The surface we are covering belongs to a bacterial universal stress protein: a strand near the end of its chain, a neighbouring helix, and the loops around them. Our 64-residue minibinder lays one strand alongside the target's and rests two helices beside it.

Here is the target: MAELATSSDEVREYAVAARQKTQGGIILVPVDFSAHSEAALLAAAGYAEAMSASLVVLHVVHDPGEMPGYYSKLIKKKRVTRIQDMAAEAFDQFMEQGIDESGGSVALKEAGRLMVRGLPVTRILEVVEHLEPMMVVMGSQGRTGLKHFVIGSKATQIVQLCPVPVTIVKTQGFKG

And here is the starting binder: MFIEVEVYFFFNPKQKKKIIKFLLNFIQRLVYYLKNGKGPPKIKEYLYSFIRALFKFLLKIKKQ

Here is the predicted structure of the unmutated complex.
Amino acid sequence: MAELATSSDEVREYAVAARQKTQGGIILVPVDFSAHSEAALLAAAGYAEAMSASLVVLHVVHDPGEMPGYYSKLIKKKRVTRIQDMAAEAFDQFMEQGIDESGGSVALKEAGRLMVRGLPVTRILEVVEHLEPMMVVMGSQGRTGLKHFVIGSKATQIVQLCPVPVTIVKTQGFKG
Amino acid sequence: MFIEVEVYFFFNPKQKKKIIKFLLNFIQRLVYYLKNGKGPPKIKEYLYSFIRALFKFLLKIKKQ
């Protein structure tokens, strides 16, 4: 079951526990449940198994968009709970699919599952700061309409700003 | 079945020599696992694609 960290302190606590458990270090896999992020997950699983490293799979739950006033008031309590539950269910389904596609990868079965709320680039970099992974493995974010556009804007920002090595994975033949 | 993915690797260019050494060691360990590891065949297919991309990346870096 994915864990939701709602503050920087909770991310830090998660990171301390994850770092204490690992023997071979940590590989961070940010996912948005797309085909590219599934390919990234499977690539990271192979890497983790070969290196005896642990995976932490991260999903950044976007803050709810503003509905005209009504949304903020009504959903504040319910939306946090319902969004959290829907994200957790999607995360479980994504991981089950990845485990099946992998043929039962132990690295995926034992992977840490972390959710945080906020903007993807900001939250990914904050998780990197606390978790200190050896590598980030992520998808190209699905924009492959033109031959010259290989990597999406979020992945580009992570590549530019991330203090640890970044591996970008893109599925062949994808048309987004 | 063949898994076809494109893999791109990025790192701090100021650490080029360290990264080359690191990647060579990683590729050696990954190749060893491909030959001897007991992981699922599907995972090994992704790993093969990953190793191939890393080799291409290393050749590109050394050329510079």
């Amino acid at each position: 079951m994915a864990e939701l960290a709602t503050s920087s302190d909770e991310v830090r606590e998660y990171a301390v526990a994850a770092r204490q458990k690992t023997q071979g270090g940590i590989i961070l896999v940010p996912v948005d449940f797309s085909a590219h992020s599934e390919a990234a997950l499977l690539a990271a699983a192979g890497y983790a198994e070969a290196m005896s490293a642990s995976l932490v799979v991260l999903h950044v739950v976007h803050d709810p968009g503003e509905m005209p006033g009504y949304y903020s008031k009504l959903i504040k309590k319910k939306r946090v709970t319902r969004i959290q539950d829907m994200a957790a269910e999607a995360f479980d389904q994504f991981m089950e699919q990845g485990i099946d596609e992998s043929g039962g990868s132990v690295a995926l079965k034992e992977a840490g599952r972390l959710m945080v709320r906020g903007l993807p680039v900001t939250r990914i970099l904050e998780v990197v700061e606390h978790l200190e992974p050896m590598m980030v493995v992520m998808g190209s974010q699905g924009r492959t309409g033109l031959k010259h556009f290989v990597i999406g804007s979020k992945a580009t920002q992570i590549v530019q700003l991330c203090p640890v090595p970044v591996t970008i994975v893109k599925t062949q033949g994808f048309k987004g | 079945m063949f898994i076809e993915v494109e893999v791109y690797f990025f790192f701090n260019p100021k650490q080029k020599k360290k990264i080359i050494k690191f990647l060579l060691n990683f590729i050696q360990r990954l190749v060893y696992y491909l030959k001897n590891g007991k992981g699922p065949p599907k995972i090994k297919e992704y790993l093969y694609s990953f190793i191939r991309a890393l080799f291409k990346f290393l050749l590109k870096i050394k050329k510079q």

The structures are computed, and every effect on binding is a judgment drawn from those models, with nothing measured. Each variant is built on the incumbent, the best design so far, and compared with it.

We begin with E6A. The binder's Glu6 pairs backbones with the target's Lys170 and packs against it. This variant likely binds far more loosely, and it has no reliable pose. Alanine keeps the backbone groups, so I suspect lost side-chain packing or a less stable strand.

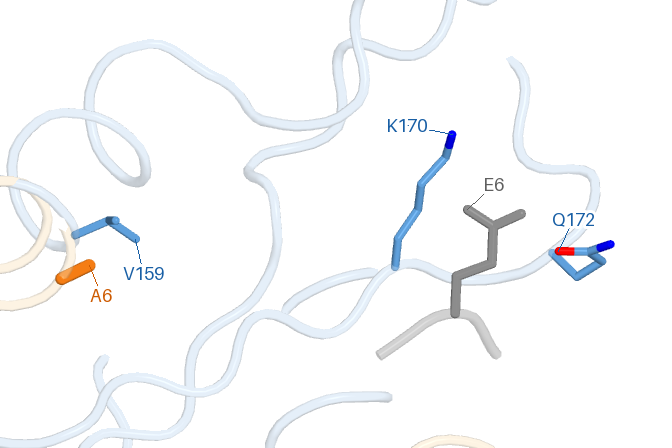
E6A overlaid on the earlier pose near Val159, Lys170 and Gln172, with the old side chain gray, the new one orange and target residues blue. The close-ups each come from a single predicted structure, whose polar contacts are dashed; a bond that most other predictions lack is treated as absent in the text.

Next come E4Y and F50Y together. Glu4 pairs backbones with the target's Gln172, while Phe50 lies against its Tyr47 and Thr167. Predicted affinity is similar. Tyr4 now pairs with Lys170, and Tyr50 keeps the old packing while adding a hydrogen bond to Thr167, apparently for no net gain.

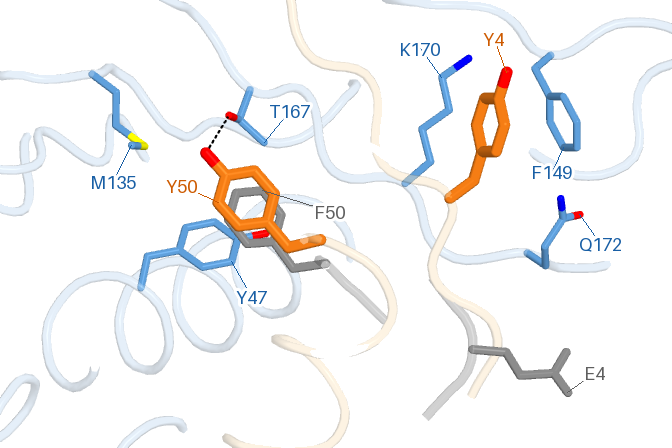
E4Y and F50Y, with target residues including Tyr47, Thr167, Lys170 and Gln172.

K42I changes a binder lysine resting on the target's Ser102. The computed verdict is neutral. Isoleucine touches the same serine, which suggests this contact needs no charge.

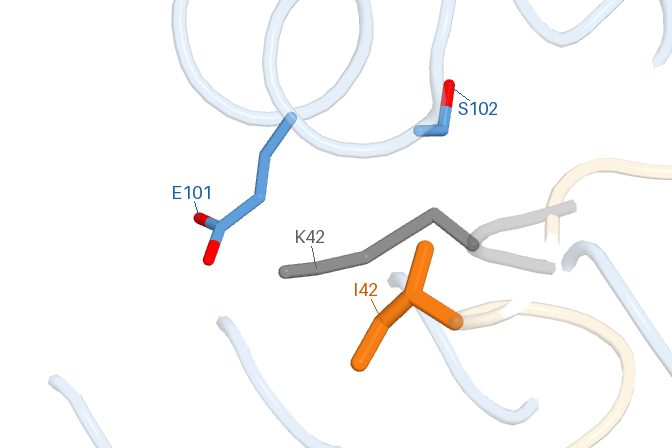
K42I beside the target's Glu101 and Ser102.

Now take F9Y, where Phe9 sits on the target's Met135 and Pro165. Should the binder carry it, affinity is expected to hold steady. Tyrosine loses Met135 but keeps Pro165, and a ring against that proline may be enough. We still have the starting design.

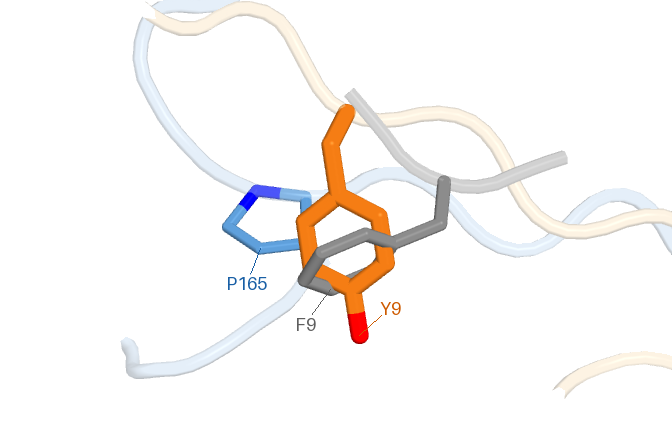
F9Y by the target's Pro165, with the old binder overlaid on the new pose.

One position along is F10D. Phe10 packs against the target's Ile151, Val159 and Ile168, and pairs backbones with Val166. This variant is probably the weaker binder. No dependable pose emerges, plausibly because a carboxylate gives up water without compensation among such greasy side chains.

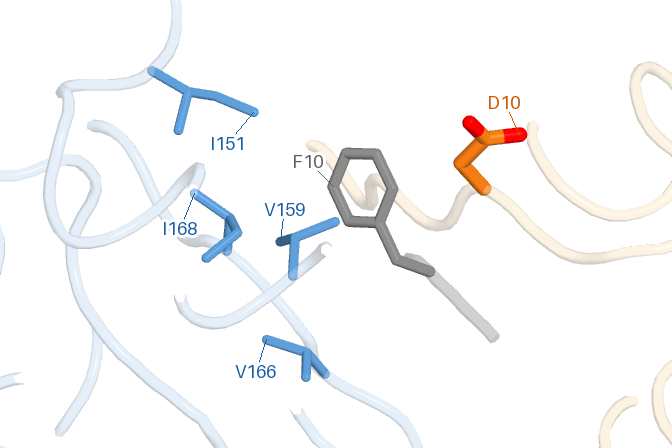
F10D overlaid on the earlier pose, with the target's Ile151, Val159, Val166 and Ile168.

F26H takes us to the binder's first helix, where Phe26 contacts the target's Tyr47 and Met51. With this edit, modelled binding is enhanced, and we have a new incumbent. His26 keeps only Met51, but the binder's Ile19 reaches Pro165 and its Phe22 reaches Met51 and Met134, while the second helix sheds some contacts. Perhaps the smaller ring lets the first helix settle differently.

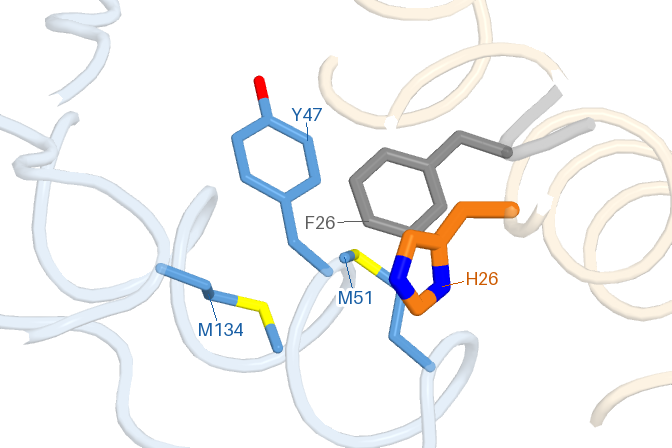
F26H with the target's Tyr47, Met51 and Met134.

On that background we combine E4R with F9Y. Glu4 touches the target's Gln172, and Phe9 its Pro165. Binding is likely far looser, with no trustworthy pose. F9Y was harmless earlier, which casts suspicion on arginine near the target's Lys170, but the background has changed and neither edit is isolated here.

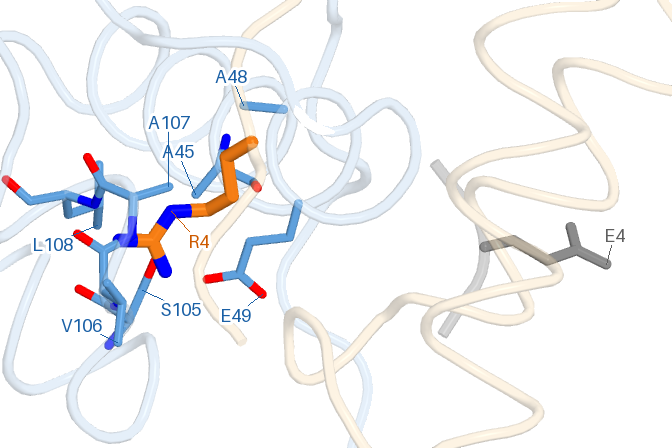
E4R overlaid on the earlier pose, with target residues including Ala45, Glu49 and Ser105.

Another pair is V5A and F22Y. Val5 grazes the target's Lys170 and Thr171, and Phe22 lies on its Met51 and Met134. Predicted affinity is much lower, and the pose is uncertain. Alanine could weaken the strand, or the hydroxyl could sit poorly among methionines; we cannot separate the two.

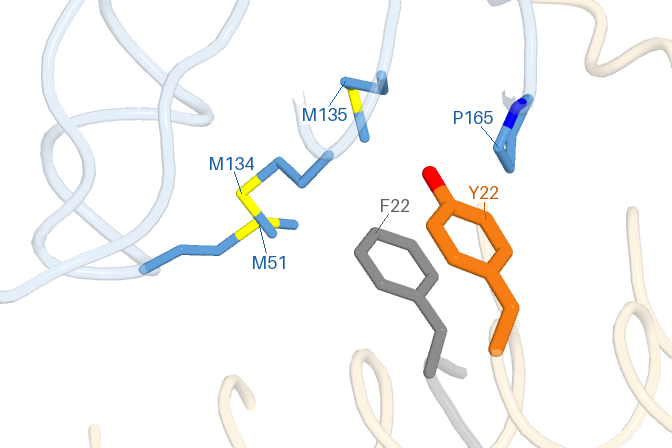
F22Y with the target's Met51, Met134, Met135 and Pro165.

F22M alone replaces that same ring on the two target methionines. The computed verdict is strongly unfavorable, without a settled pose. Methionine is hydrophobic too, so the position may need phenylalanine's flat, rigid shape.

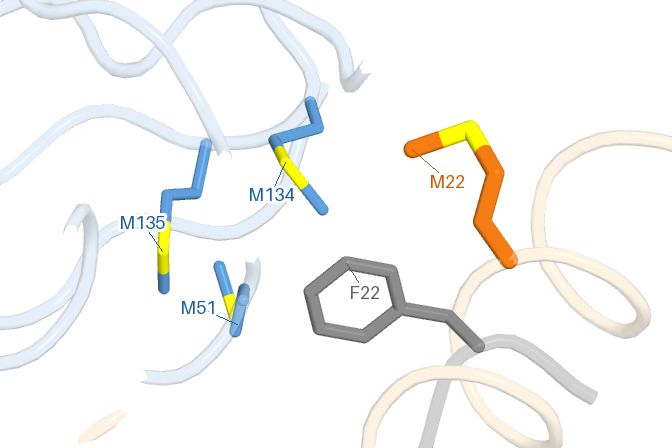
F22M with the target's Met51, Met134 and Met135.

In the binder's second helix, consider F50E. Phe50 contacts the target's Tyr47, Met135 and Thr167. With glutamate there, affinity is expected to fall sharply, and no convincing pose remains. Since tyrosine was tolerated in the earlier pair, I infer that this largely nonpolar site accepts a ring but resists a buried charge.

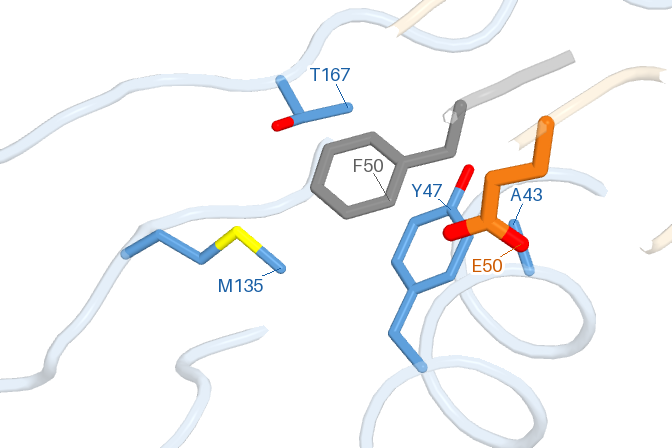
F50E overlaid on the earlier pose, with the target's Ala43, Tyr47, Met135 and Thr167.

V7L alters a binder valine that only brushes the target's Tyr47 and Thr167 through Val169. This is probably a much weaker binder, and its placement is unclear. Such light contacts explain little, though valine's branching near the backbone generally suits strands better than leucine's shape does.

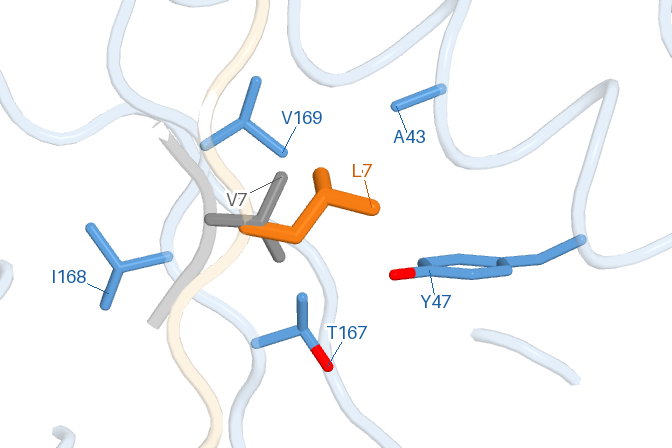
V7L with the target's Ala43, Tyr47, Thr167, Ile168 and Val169.

Then we have I19T, where Ile19 rests on the target's Pro165. Modelled binding is greatly reduced, again with no firm pose. A smaller, polar side chain may weaken that contact or the binder's own core.

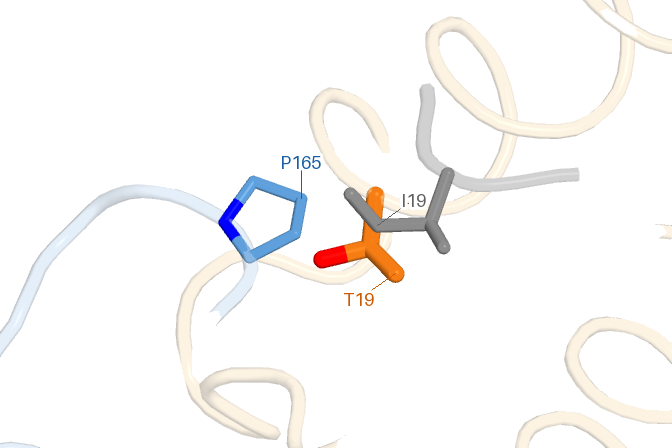
I19T beside the target's Pro165.

Y46F removes a single hydroxyl. Tyr46 packs on the target's Ala39, Leu42, Ala43 and Val169, and hydrogen-bonds with Tyr47 through backbone. The variant likely binds far more tightly, and it becomes the incumbent. Phe46 keeps the first three contacts, and that nonpolar patch presumably prefers a plain ring. Elsewhere, the binder's His26 gains a hydrogen bond to Tyr47 and its Val5 reaches Thr171, while its Ile19 leaves Pro165.

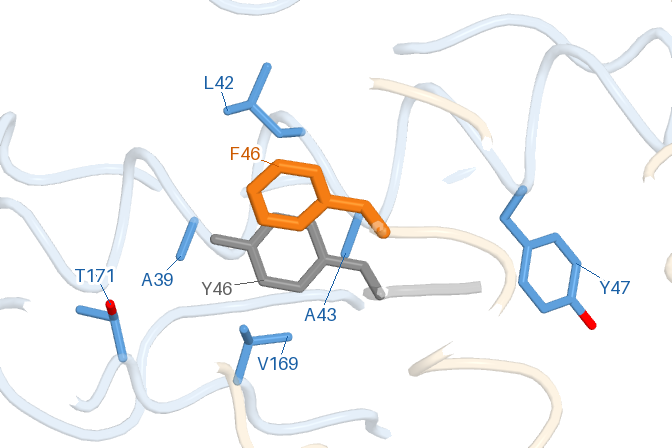
Y46F with target residues including Ala39, Leu42, Ala43 and Tyr47.

M1Q changes the binder's first residue, which has no lasting contact with the target. Predicted affinity is much lower. Gln1 just skims the target's Lys175, and the binder loses the hydrogen bonds from His26 to Tyr47 and from Glu6 to Gln172. Those losses may matter, but the local contacts do not explain them.

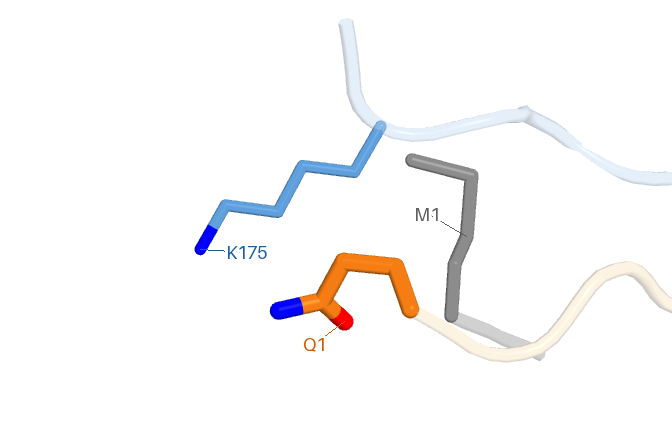
M1Q near the target's Lys175, with the old binder overlaid on the new pose.

R29A shortens an arginine lying on the target's Met51. The computed verdict is strongly unfavorable. Alanine still touches Met51 and adds Ala50, but the pose shifts, and His26 again loses its bond to the target's Tyr47. The long side chain may hold this helix in position.

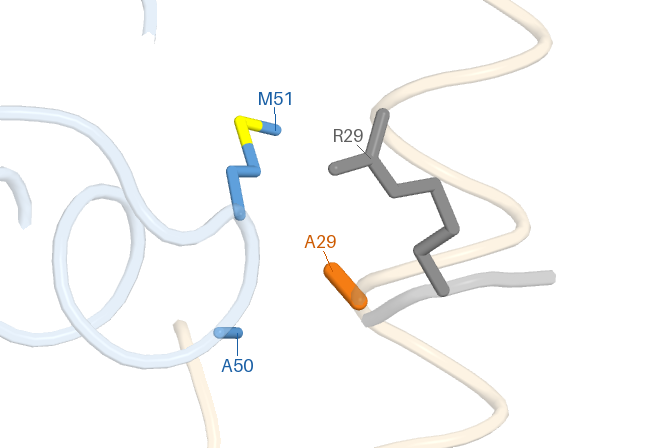
R29A with the target's Ala50 and Met51.

Now we join E6R and L30A. Glu6 pairs backbones with the target's Lys170 and hydrogen-bonds to Gln172, while Leu30 packs on its Tyr47 and Met51. With both edits, affinity is expected to rise, so this variant takes over. Ala30 only grazes Ala50 and Met51, and the binder's strand slides by two residues: Glu4 pairs with Lys170, and Arg6 with Ile168, despite lying near Lys170's like charge. The new alignment may help, but neither edit can take the credit alone.

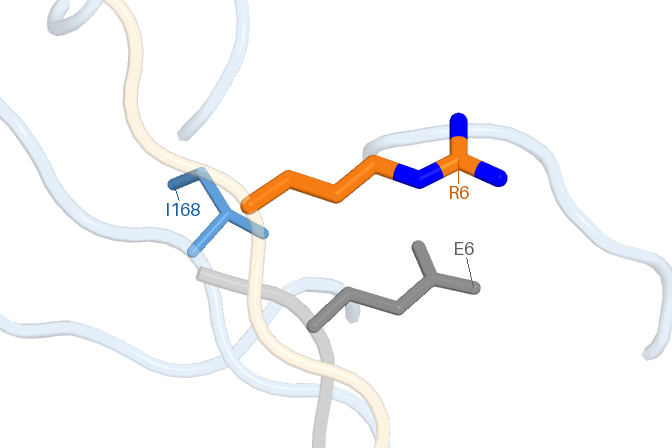
E6R by the target's Ile168, with the old binder overlaid on the new pose.

That is our best design overall. It carries F26H, Y46F, E6R and L30A, has a confidently modelled interface, and is predicted to bind far better than the start.

Its sequence is: MFIEVRVYFFFNPKQKKKIIKFLLNHIQRAVYYLKNGKGPPKIKEFLYSFIRALFKFLLKIKKQ

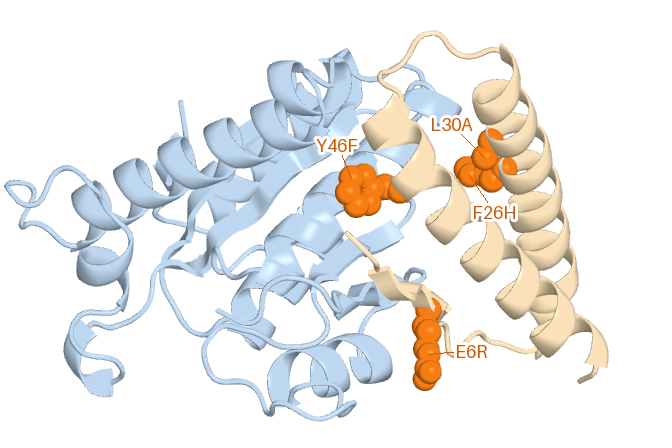
The final complex, with the target pale blue, the binder pale orange and the changed side chains as orange spheres.

So what does this target want? The predictions favor a binder strand whose positions 2, 4, 6 and 8 pair backbones with the target's Gln172, Lys170, Ile168 and Val166. Keep valine at binder position 7, a long side chain at 6, and rings at 8 through 10 for the hydrophobic patch around the target's Val159 and Pro165.

On the binder's helices, they favor Phe46 against the target's Leu42 and Ala43, a ring at 50 against its Tyr47 and Met135, His26 hydrogen-bonded to Tyr47, and Arg29 along Met51. Position 42 is more forgiving.

They argue against acidic side chains at binder positions 10 and 50, a hydroxyl on the ring at 46, and alanine at 6 or 29. They also favor keeping the binder's Met1, Ile19 and Phe22, even where these make little direct contact with the target.